The target was the bacterial 3-hydroxyacyl-[acyl-carrier-protein] dehydratase FabZ.

Target sequence: MRFYLLDRVEEIQLNEWAKGIKCWSLSDDVFAEHFPGFPIVPGVLQIESMAQLMGILIEHSYKLSYPDAGKAYPLLSIVQKAKFREPIIPGDQCIVTAKLTSLDIMRATGTAEMHVEGKLKAQSDLSFTIMDGNQIPHNPFIQQRDEYYMALNVKNSIKNR

Starting minibinder sequence: GLTEEETEELLEEAERVGIERSKAFGFTEEEKEAAVQRRKNQVLYLAASGKYTFEEARELVRA

Here is the predicted structure of the unmutated complex.
Amino acid sequence: MRFYLLDRVEEIQLNEWAKGIKCWSLSDDVFAEHFPGFPIVPGVLQIESMAQLMGILIEHSYKLSYPDAGKAYPLLSIVQKAKFREPIIPGDQCIVTAKLTSLDIMRATGTAEMHVEGKLKAQSDLSFTIMDGNQIPHNPFIQQRDEYYMALNVKNSIKNR
Amino acid sequence: GLTEEETEELLEEAERVGIERSKAFGFTEEEKEAAVQRRKNQVLYLAASGKYTFEEARELVRA
Repeated sequence: MRFYLLDRVEEIQLNEWAKGIKCWSLSDDVFAEHFPGFPIVPGVLQIESMAQLMGILIEHSYKLSYPDAGKAYPLLSIVQKAKFREPIIPGDQCIVTAKLTSLDIMRATGTAEMHVEGKLKAQSDLSFTIMDGNQIPHNPFIQQRDEYYMALNVKNSIKNR
Repeated sequence: GLTEEETEELLEEAERVGIERSKAFGFTEEEKEAAVQRRKNQVLYLAASGKYTFEEARELVRA
């Protein structure tokens, strides 16, 4: 399974918030088992979608705010107050939002939400540990992540550059 | 590097920018306080680094 839990990044306001889009399709393999005849997006995939958007927000905000600290690799460390208020189903266009709460050299926290047609479907508080390149050298996952960000057009979605 | 007086001026600038951005985005009071604190954290980092003139640091804080 590819771990691409965002389809688009719509807007990034550095140091503040980000907005993106994720859509699940009925043909996605997860619905074969979650659940037969009753497709519902698993909560863990909703968390990962919100975390990927928050990670993008953190990485670019960090680069702006702490230019001498090196490249940031935000790793999700804590999920708190996760609420899945209503089911998300295939065909829904999810608006994913992330708001930054705290950011320093070593950590970041924020809140994230998913909405469908203006209705709040999911939310969570997320905390990240920020790793630098010296702690994750020679990591092929980093290259794959960078290629994914290019496909999402992240650079052109940034405000406050 | 930044003098103590320049650092205090940048902390005031951080507060002004944080409040302005919070108004533009419709932040709650709690979100505003967090946004201001994030910018003050940045100022303290820039001051401790010893690598920035006042104008360079001010440009970063205002971004």

Every structure and every effect on binding described here came from computation, not measurement.

L44N was predicted to improve binding greatly. This position in the binder's second helix made no steady contact with the target as either leucine or asparagine. Nearby, binder R38 gained packing against target L103, but the contacts did little to explain so large an effect. The variant became the baseline.

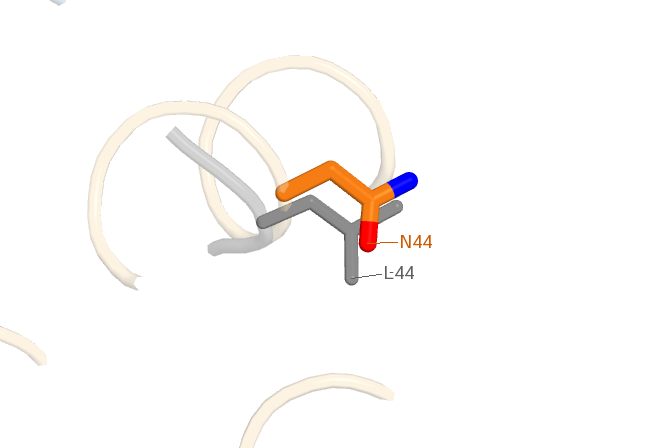
Binder substitution L44N, with the old side chain in gray and the new in orange; target residues, blue in the close-ups, are too distant to appear here. In every panel, a dashed line is a polar contact in that particular model; the text goes by what most predictions agree on, which may be fewer bonds.

Following F25R, predicted affinity fell sharply from the baseline. F25, in the first helix, had packed against target Q13, E16 and W17, and with arginine there the binder could not be placed reliably. A flexible, charged side chain was probably a poor substitute for a nonpolar ring beside tryptophan. F25 was kept.

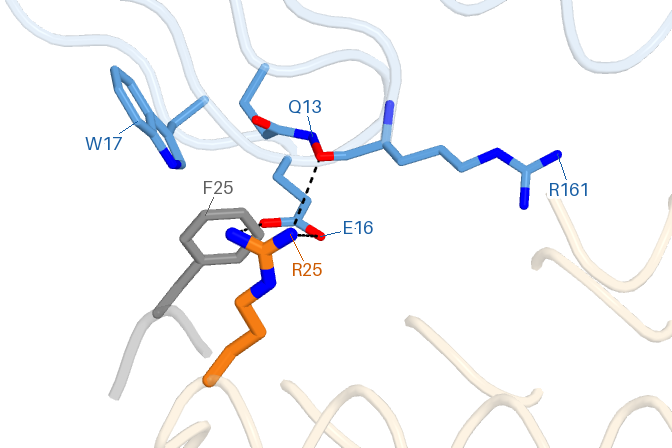
F25R with target Q13, E16, W17 and R161.

Under the F25Y variant, the modelled interaction was disfavoured. Tyrosine still packed on target Q13 and E16 and added a hydrogen bond to Q13, but it lost contact with W17. The new bond apparently did not repay the lost aromatic packing, and phenylalanine stayed.

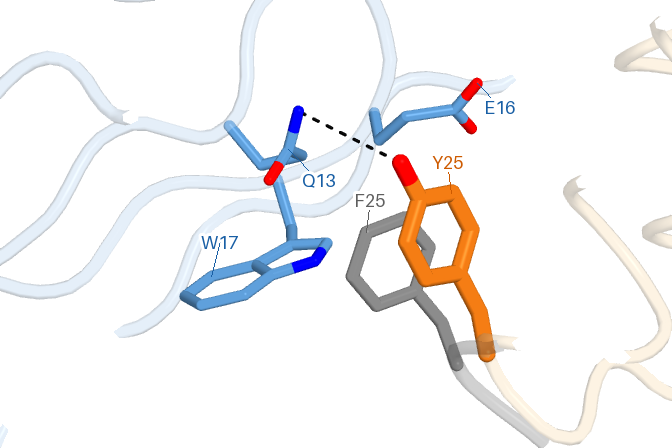
F25Y with target Q13, E16 and W17.

The Q42H mutant looked like a long step backward in the predictions. Q42, in the second helix, had packed on target S65 and hydrogen-bonded to its backbone. With histidine, no dependable binding arrangement emerged. A rigid ring may have been unable to reproduce the reach and fit of glutamine, which was retained.

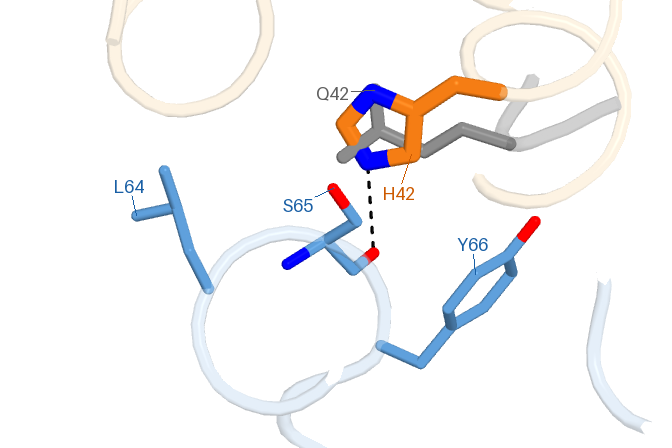
Q42H with target L64, S65 and Y66.

Swapped into the baseline, Y52G severely impaired predicted binding. Y52, in the loop after the second helix, had rested against target D68, and the glycine variant found no convincing position on the target. Glycine removes the side chain and loosens the backbone, and either effect could have mattered. The substitution was dropped.

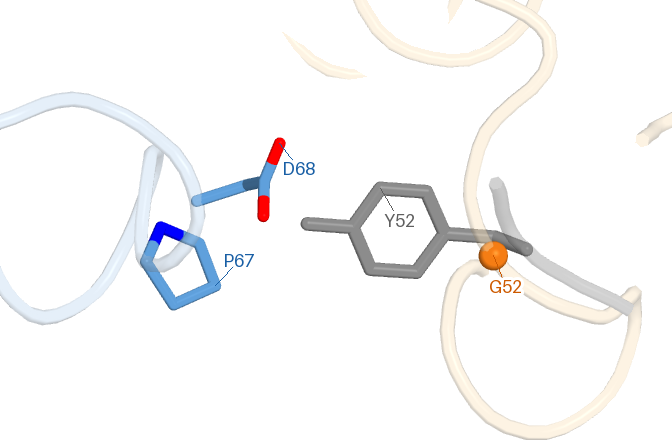
Y52G, laid onto the earlier design's pose, with target P67 and D68.

The Y52L/A63S mutant was expected to bind far less avidly than the baseline. Binder Y52 had packed on target D68, and the C-terminal A63 on target L64, but the variant's placement was uncertain. Losing the tyrosine ring was a plausible cause, given the glycine result, although a contribution from serine could not be excluded. Neither substitution was kept.

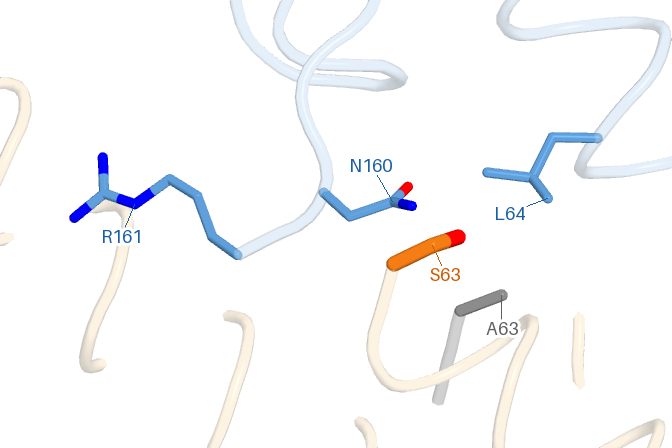
A63S with target L64, N160 and R161.

Q37E/S49K strengthened predicted binding. Neither of these second-helix positions had touched the target steadily, and E37 still did not. K49, however, reached target D68 and packed against it, while binder Y45 gained a hydrogen bond to the D68 backbone. A long, positive side chain suits an acidic neighbour, so lysine was the likelier contributor, though it was not tested alone. Both substitutions entered the baseline.

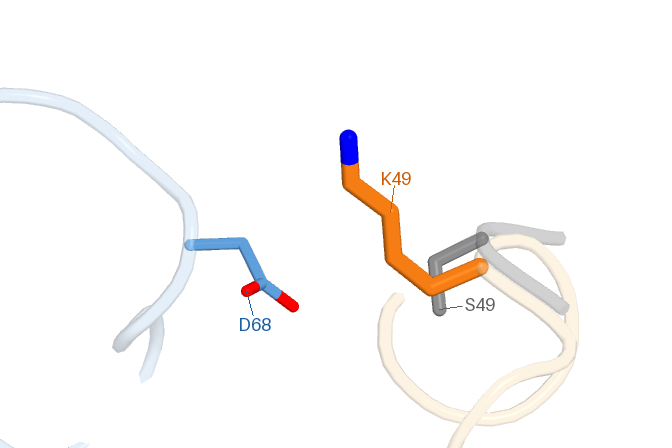
S49K with target D68.

With L60K, computed affinity dropped far below the baseline. L60, in the third helix, had packed on target P67, and the lysine variant lacked a trustworthy bound structure. Proline offers a nonpolar ring that suits leucine and gives a charge nothing to pair with. That mismatch may have caused the loss, and L60 remained.

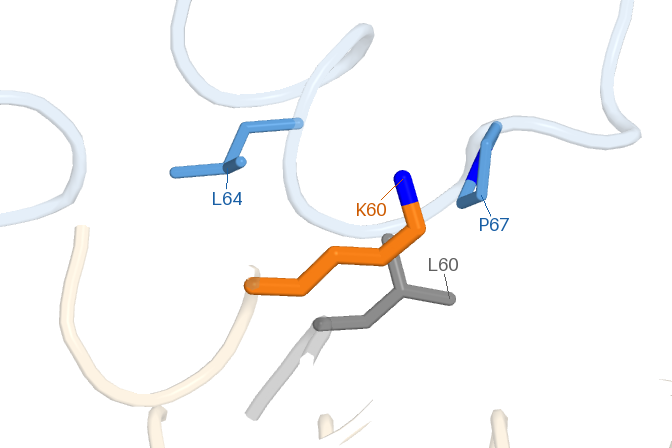
L60K with target L64 and P67.

Under A34R/A35L/K49R, the predicted interaction was strongly disfavoured. Along the second helix, A34 had packed on target T101, A35 had grazed target E16, and K49 had lain against target D68. The variant could not be positioned with confidence. Larger side chains in place of the alanines may have crowded the interface, but no single substitution could be blamed, and all were discarded.

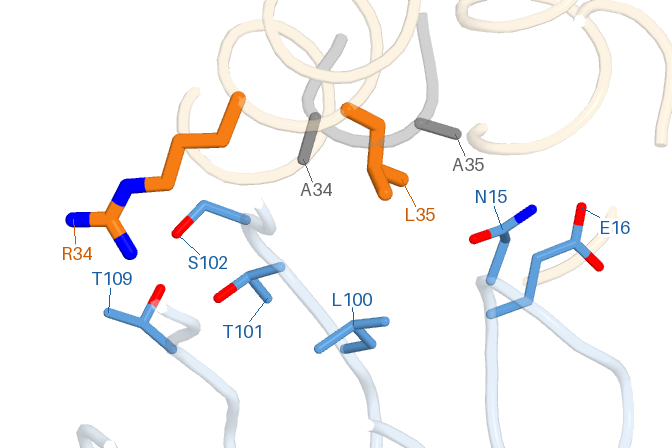
A34R and A35L with target N15, E16, L100, T101, S102 and T109.

As modelled, the F27Y/E31A/Y52E mutant looked like a major setback. Binder F27, in the loop after the first helix, had packed on target E16. E31, in the second helix, had formed a salt bridge with target K99, and Y52 had by then hydrogen-bonded to target D68. No reliable complex was obtained. Removing a charge pair and bringing glutamate near aspartate were both plausible costs, but they could not be separated from each other or from F27Y. The baseline stood.

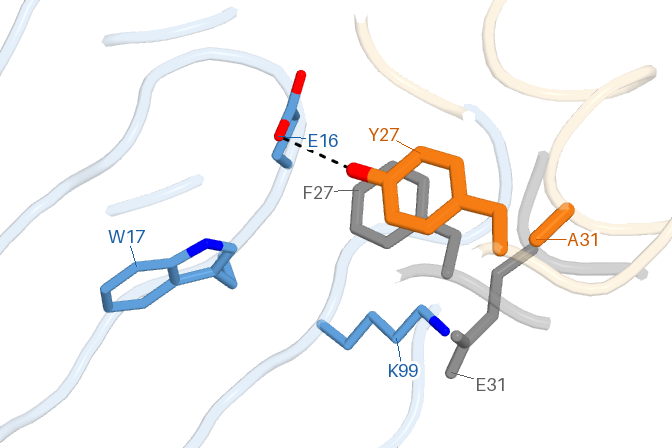
F27Y and E31A with target E16, W17 and K99.

Introduced into the baseline, G18A/E37Q/R38I boosted predicted binding. R38, in the second helix, had formed a salt bridge with target E16 and hydrogen bonds to the backbone of target N15, L100 and T101. Isoleucine gave up all of these, yet packed on target N15, L100, T101, S102 and L103. A compact hydrophobe may have suited this stretch of strand while avoiding the cost of stripping water from a charge.

In the first helix, A18 only brushed target E16, though alanine also stabilises helices better than glycine. Q37 restored the original residue and made no steady contact. Binder R21 traded a hydrogen bond to the backbone of target R161 for packing on target Q13 and N160 and a backbone hydrogen bond with target W17, while binder F25 left target Q13 and E16. The credit could not be divided, and all three substitutions were carried forward.

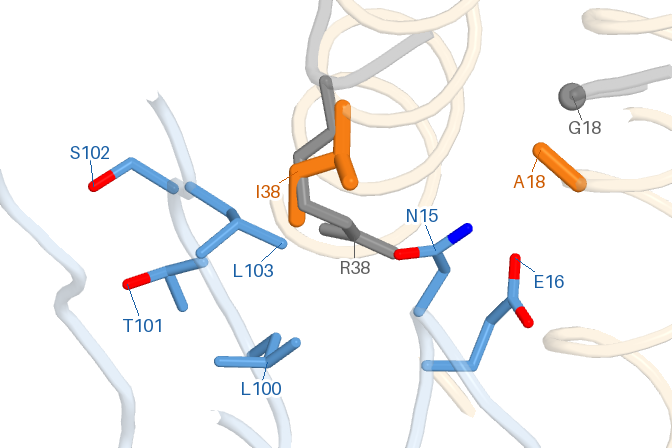
G18A and R38I with target N15, E16, L100, T101, S102 and L103.

The S22Y/Y45A mutant was predicted to bind much less avidly than the baseline. S22, in the first helix, had made no steady contact, whereas Y45, in the second, had packed on target Y66 and P67 and hydrogen-bonded to the D68 backbone. The variant's bound position was unresolved. Alanine could supply neither the ring nor the hydroxyl, which seemed the likelier problem, although added bulk at position 22 may also have hurt. Both were rejected.

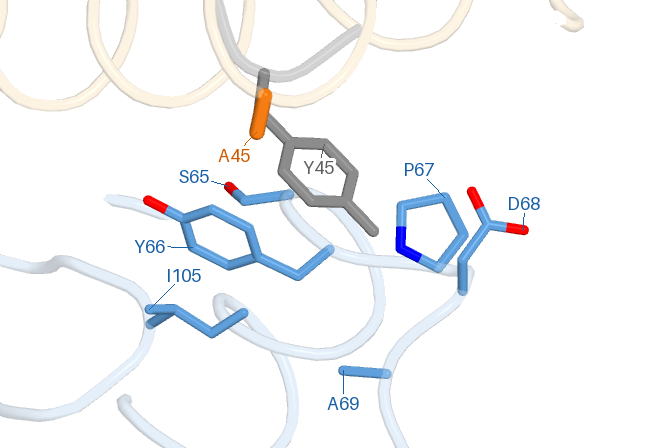
Y45A with target S65, Y66, P67, D68, A69 and I105.

Q42T/L46V weakened computed binding substantially. T42 kept glutamine's packing on target S65 and added a hydrogen bond to it, but V46, a turn further along the second helix, lost leucine's contact with target P67. Binder R21 exchanged its contacts with target Q13, W17 and N160 for a salt bridge to E16, and binder F25 returned to target Q13 and E16. Both new residues were shorter and beta-branched, so reduced reach or a less stable helix may have outweighed the new bonds. Neither was adopted.

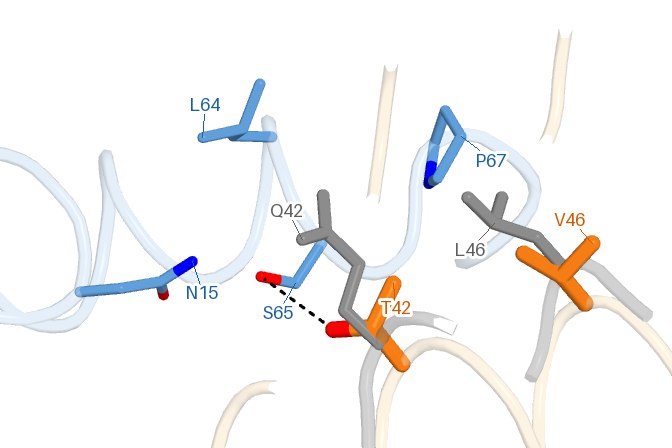
Q42T and L46V with target N15, L64, S65 and P67.

After K32M, predicted affinity decreased steeply relative to the baseline. Neither residue at this second-helix position contacted the target steadily. Elsewhere, binder R21 lost target W17 and N160, and binder F25 lost target T97. The effect was presumably indirect, and the contacts did not reveal its origin. K32 was retained.

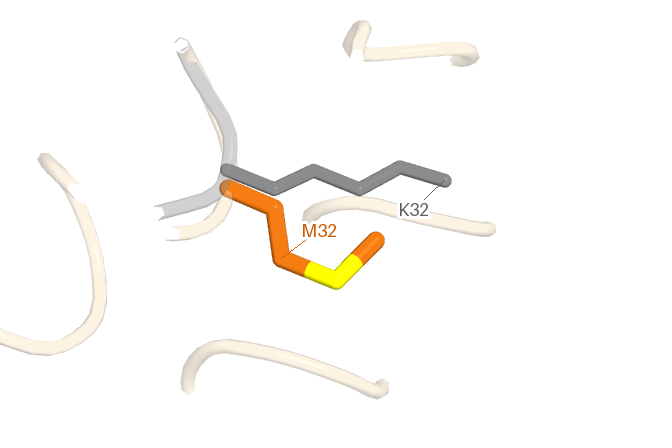
K32M, with no target residue close enough to be drawn.

Under the A63K variant, interaction with the target was predicted to be favoured. Lysine preserved alanine's packing on target L64 and added a backbone hydrogen bond with target Q13. Its long aliphatic stem may have suited the leucine while leaving the charge in solvent, helping to settle the binder's C-terminus. This variant became the baseline.

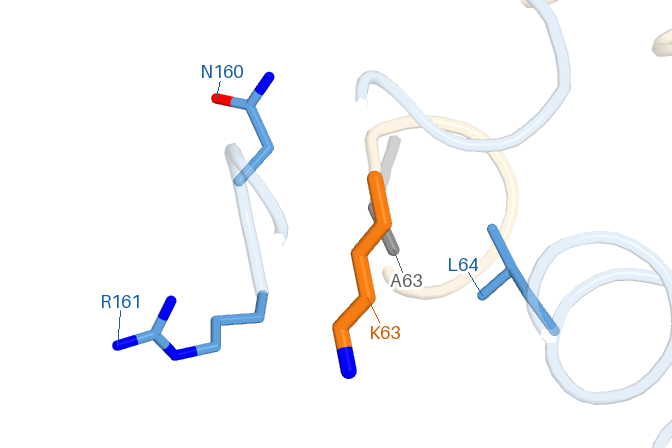
A63K with target L64, N160 and R161.

The A35R/Y45M/K63H mutant looked far worse in the modelling. Binder A35 had lightly touched target E16, and K63 had engaged target Q13 and L64. Y45 had packed on target Y66, P67 and I105 and hydrogen-bonded to the backbone of D68 and A69. No credible docking remained. Methionine lacks both ring and hydroxyl, so the result fitted a need for tyrosine, though Y45 was again not changed alone. The baseline was unchanged.

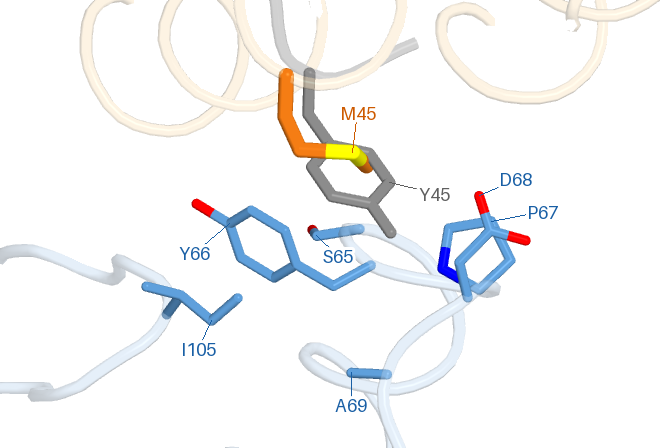
Y45M with target S65, Y66, P67, D68, A69 and I105.

Placed in the baseline, R39K badly impaired predicted binding. R39, in the second helix, had hydrogen-bonded to the backbone of target L14, packed on N15 and formed a salt bridge with E16. Lysine merely grazed target N15 and L64. Binder S22 and A35 picked up contacts with target E16, but binder R21 lost target E16 and W17, and K63 lost its bond with target Q13. Since the charge was unchanged, the site probably needed arginine's broad guanidinium group, which can bond in several directions at once. R39 stayed.

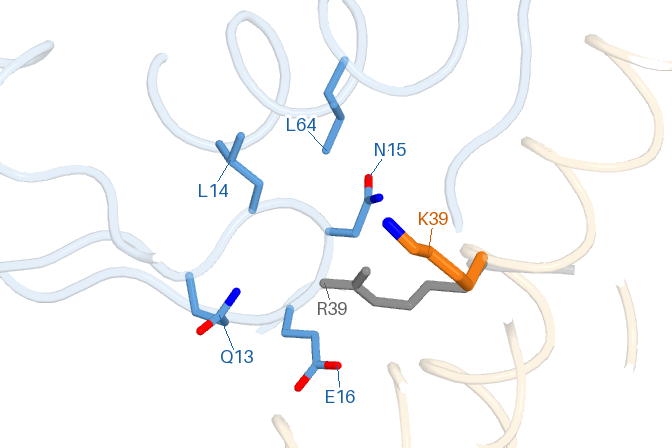
R39K with target Q13, L14, N15, E16 and L64.

The F25E mutant was expected to bind far more weakly than the baseline. F25 had by then packed on target W17, K19, T97 and K99, whereas glutamate kept only W17. The binder shifted on the target, and its R21 lost target Q13, E16 and W17. Despite the nearby lysines, a negative charge did not help. Together with the arginine and tyrosine results, this suggested that the site preferred a wholly nonpolar ring, and F25 was kept.

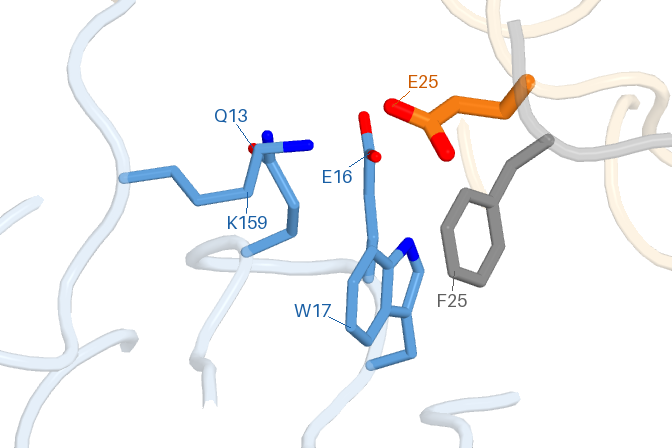
F25E, with the old binder laid onto the new pose, and target Q13, E16, W17 and K159.

The best design overall was the A63K variant, which differed from the start by G18A/R38I/L44N/S49K/A63K. It was predicted to bind far better than the starting design, with a confidently modelled interface.

Final sequence: GLTEEETEELLEEAERVAIERSKAFGFTEEEKEAAVQIRKNQVNYLAAKGKYTFEEARELVRK

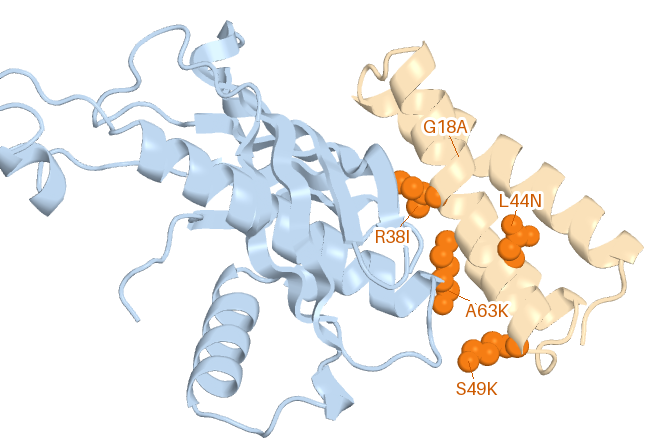
The final complex, with the target in pale blue, the binder in pale orange and side chains that differ from the start as orange spheres.

Along the target's strands, the predictions favoured phenylalanine at binder position 25, against target W17, K19, T97 and K99, and arginine at 39, beside target L14, N15 and E16. The best design also set hydrophobic I38 against target L100 to L103, small A34 against target T101 and acidic E31 against target K99, though these positions were only changed in combination. Binder R21 and F27 added contacts around target E16 and W17.

Along the target's L64 to A69 segment, the predictions favoured glutamine at binder position 42, leucine at 60, tyrosine at 52 and lysine at 63. Combined substitutions also pointed to tyrosine at 45, leucine at 46 and lysine at 49, with binder K49, K51 and Y52 gathered around target D68. Away from direct contact, N44 and K32 were preferred for reasons that remained unclear.

The predictions argued against polar or charged groups at binder position 25, lysine at 39 or 60, histidine at 42, loss of the tyrosines at 45 and 52 and, more tentatively, bulk at 34 and 35. An extra hydrogen bond was no guarantee of better predicted binding when packing was lost with it.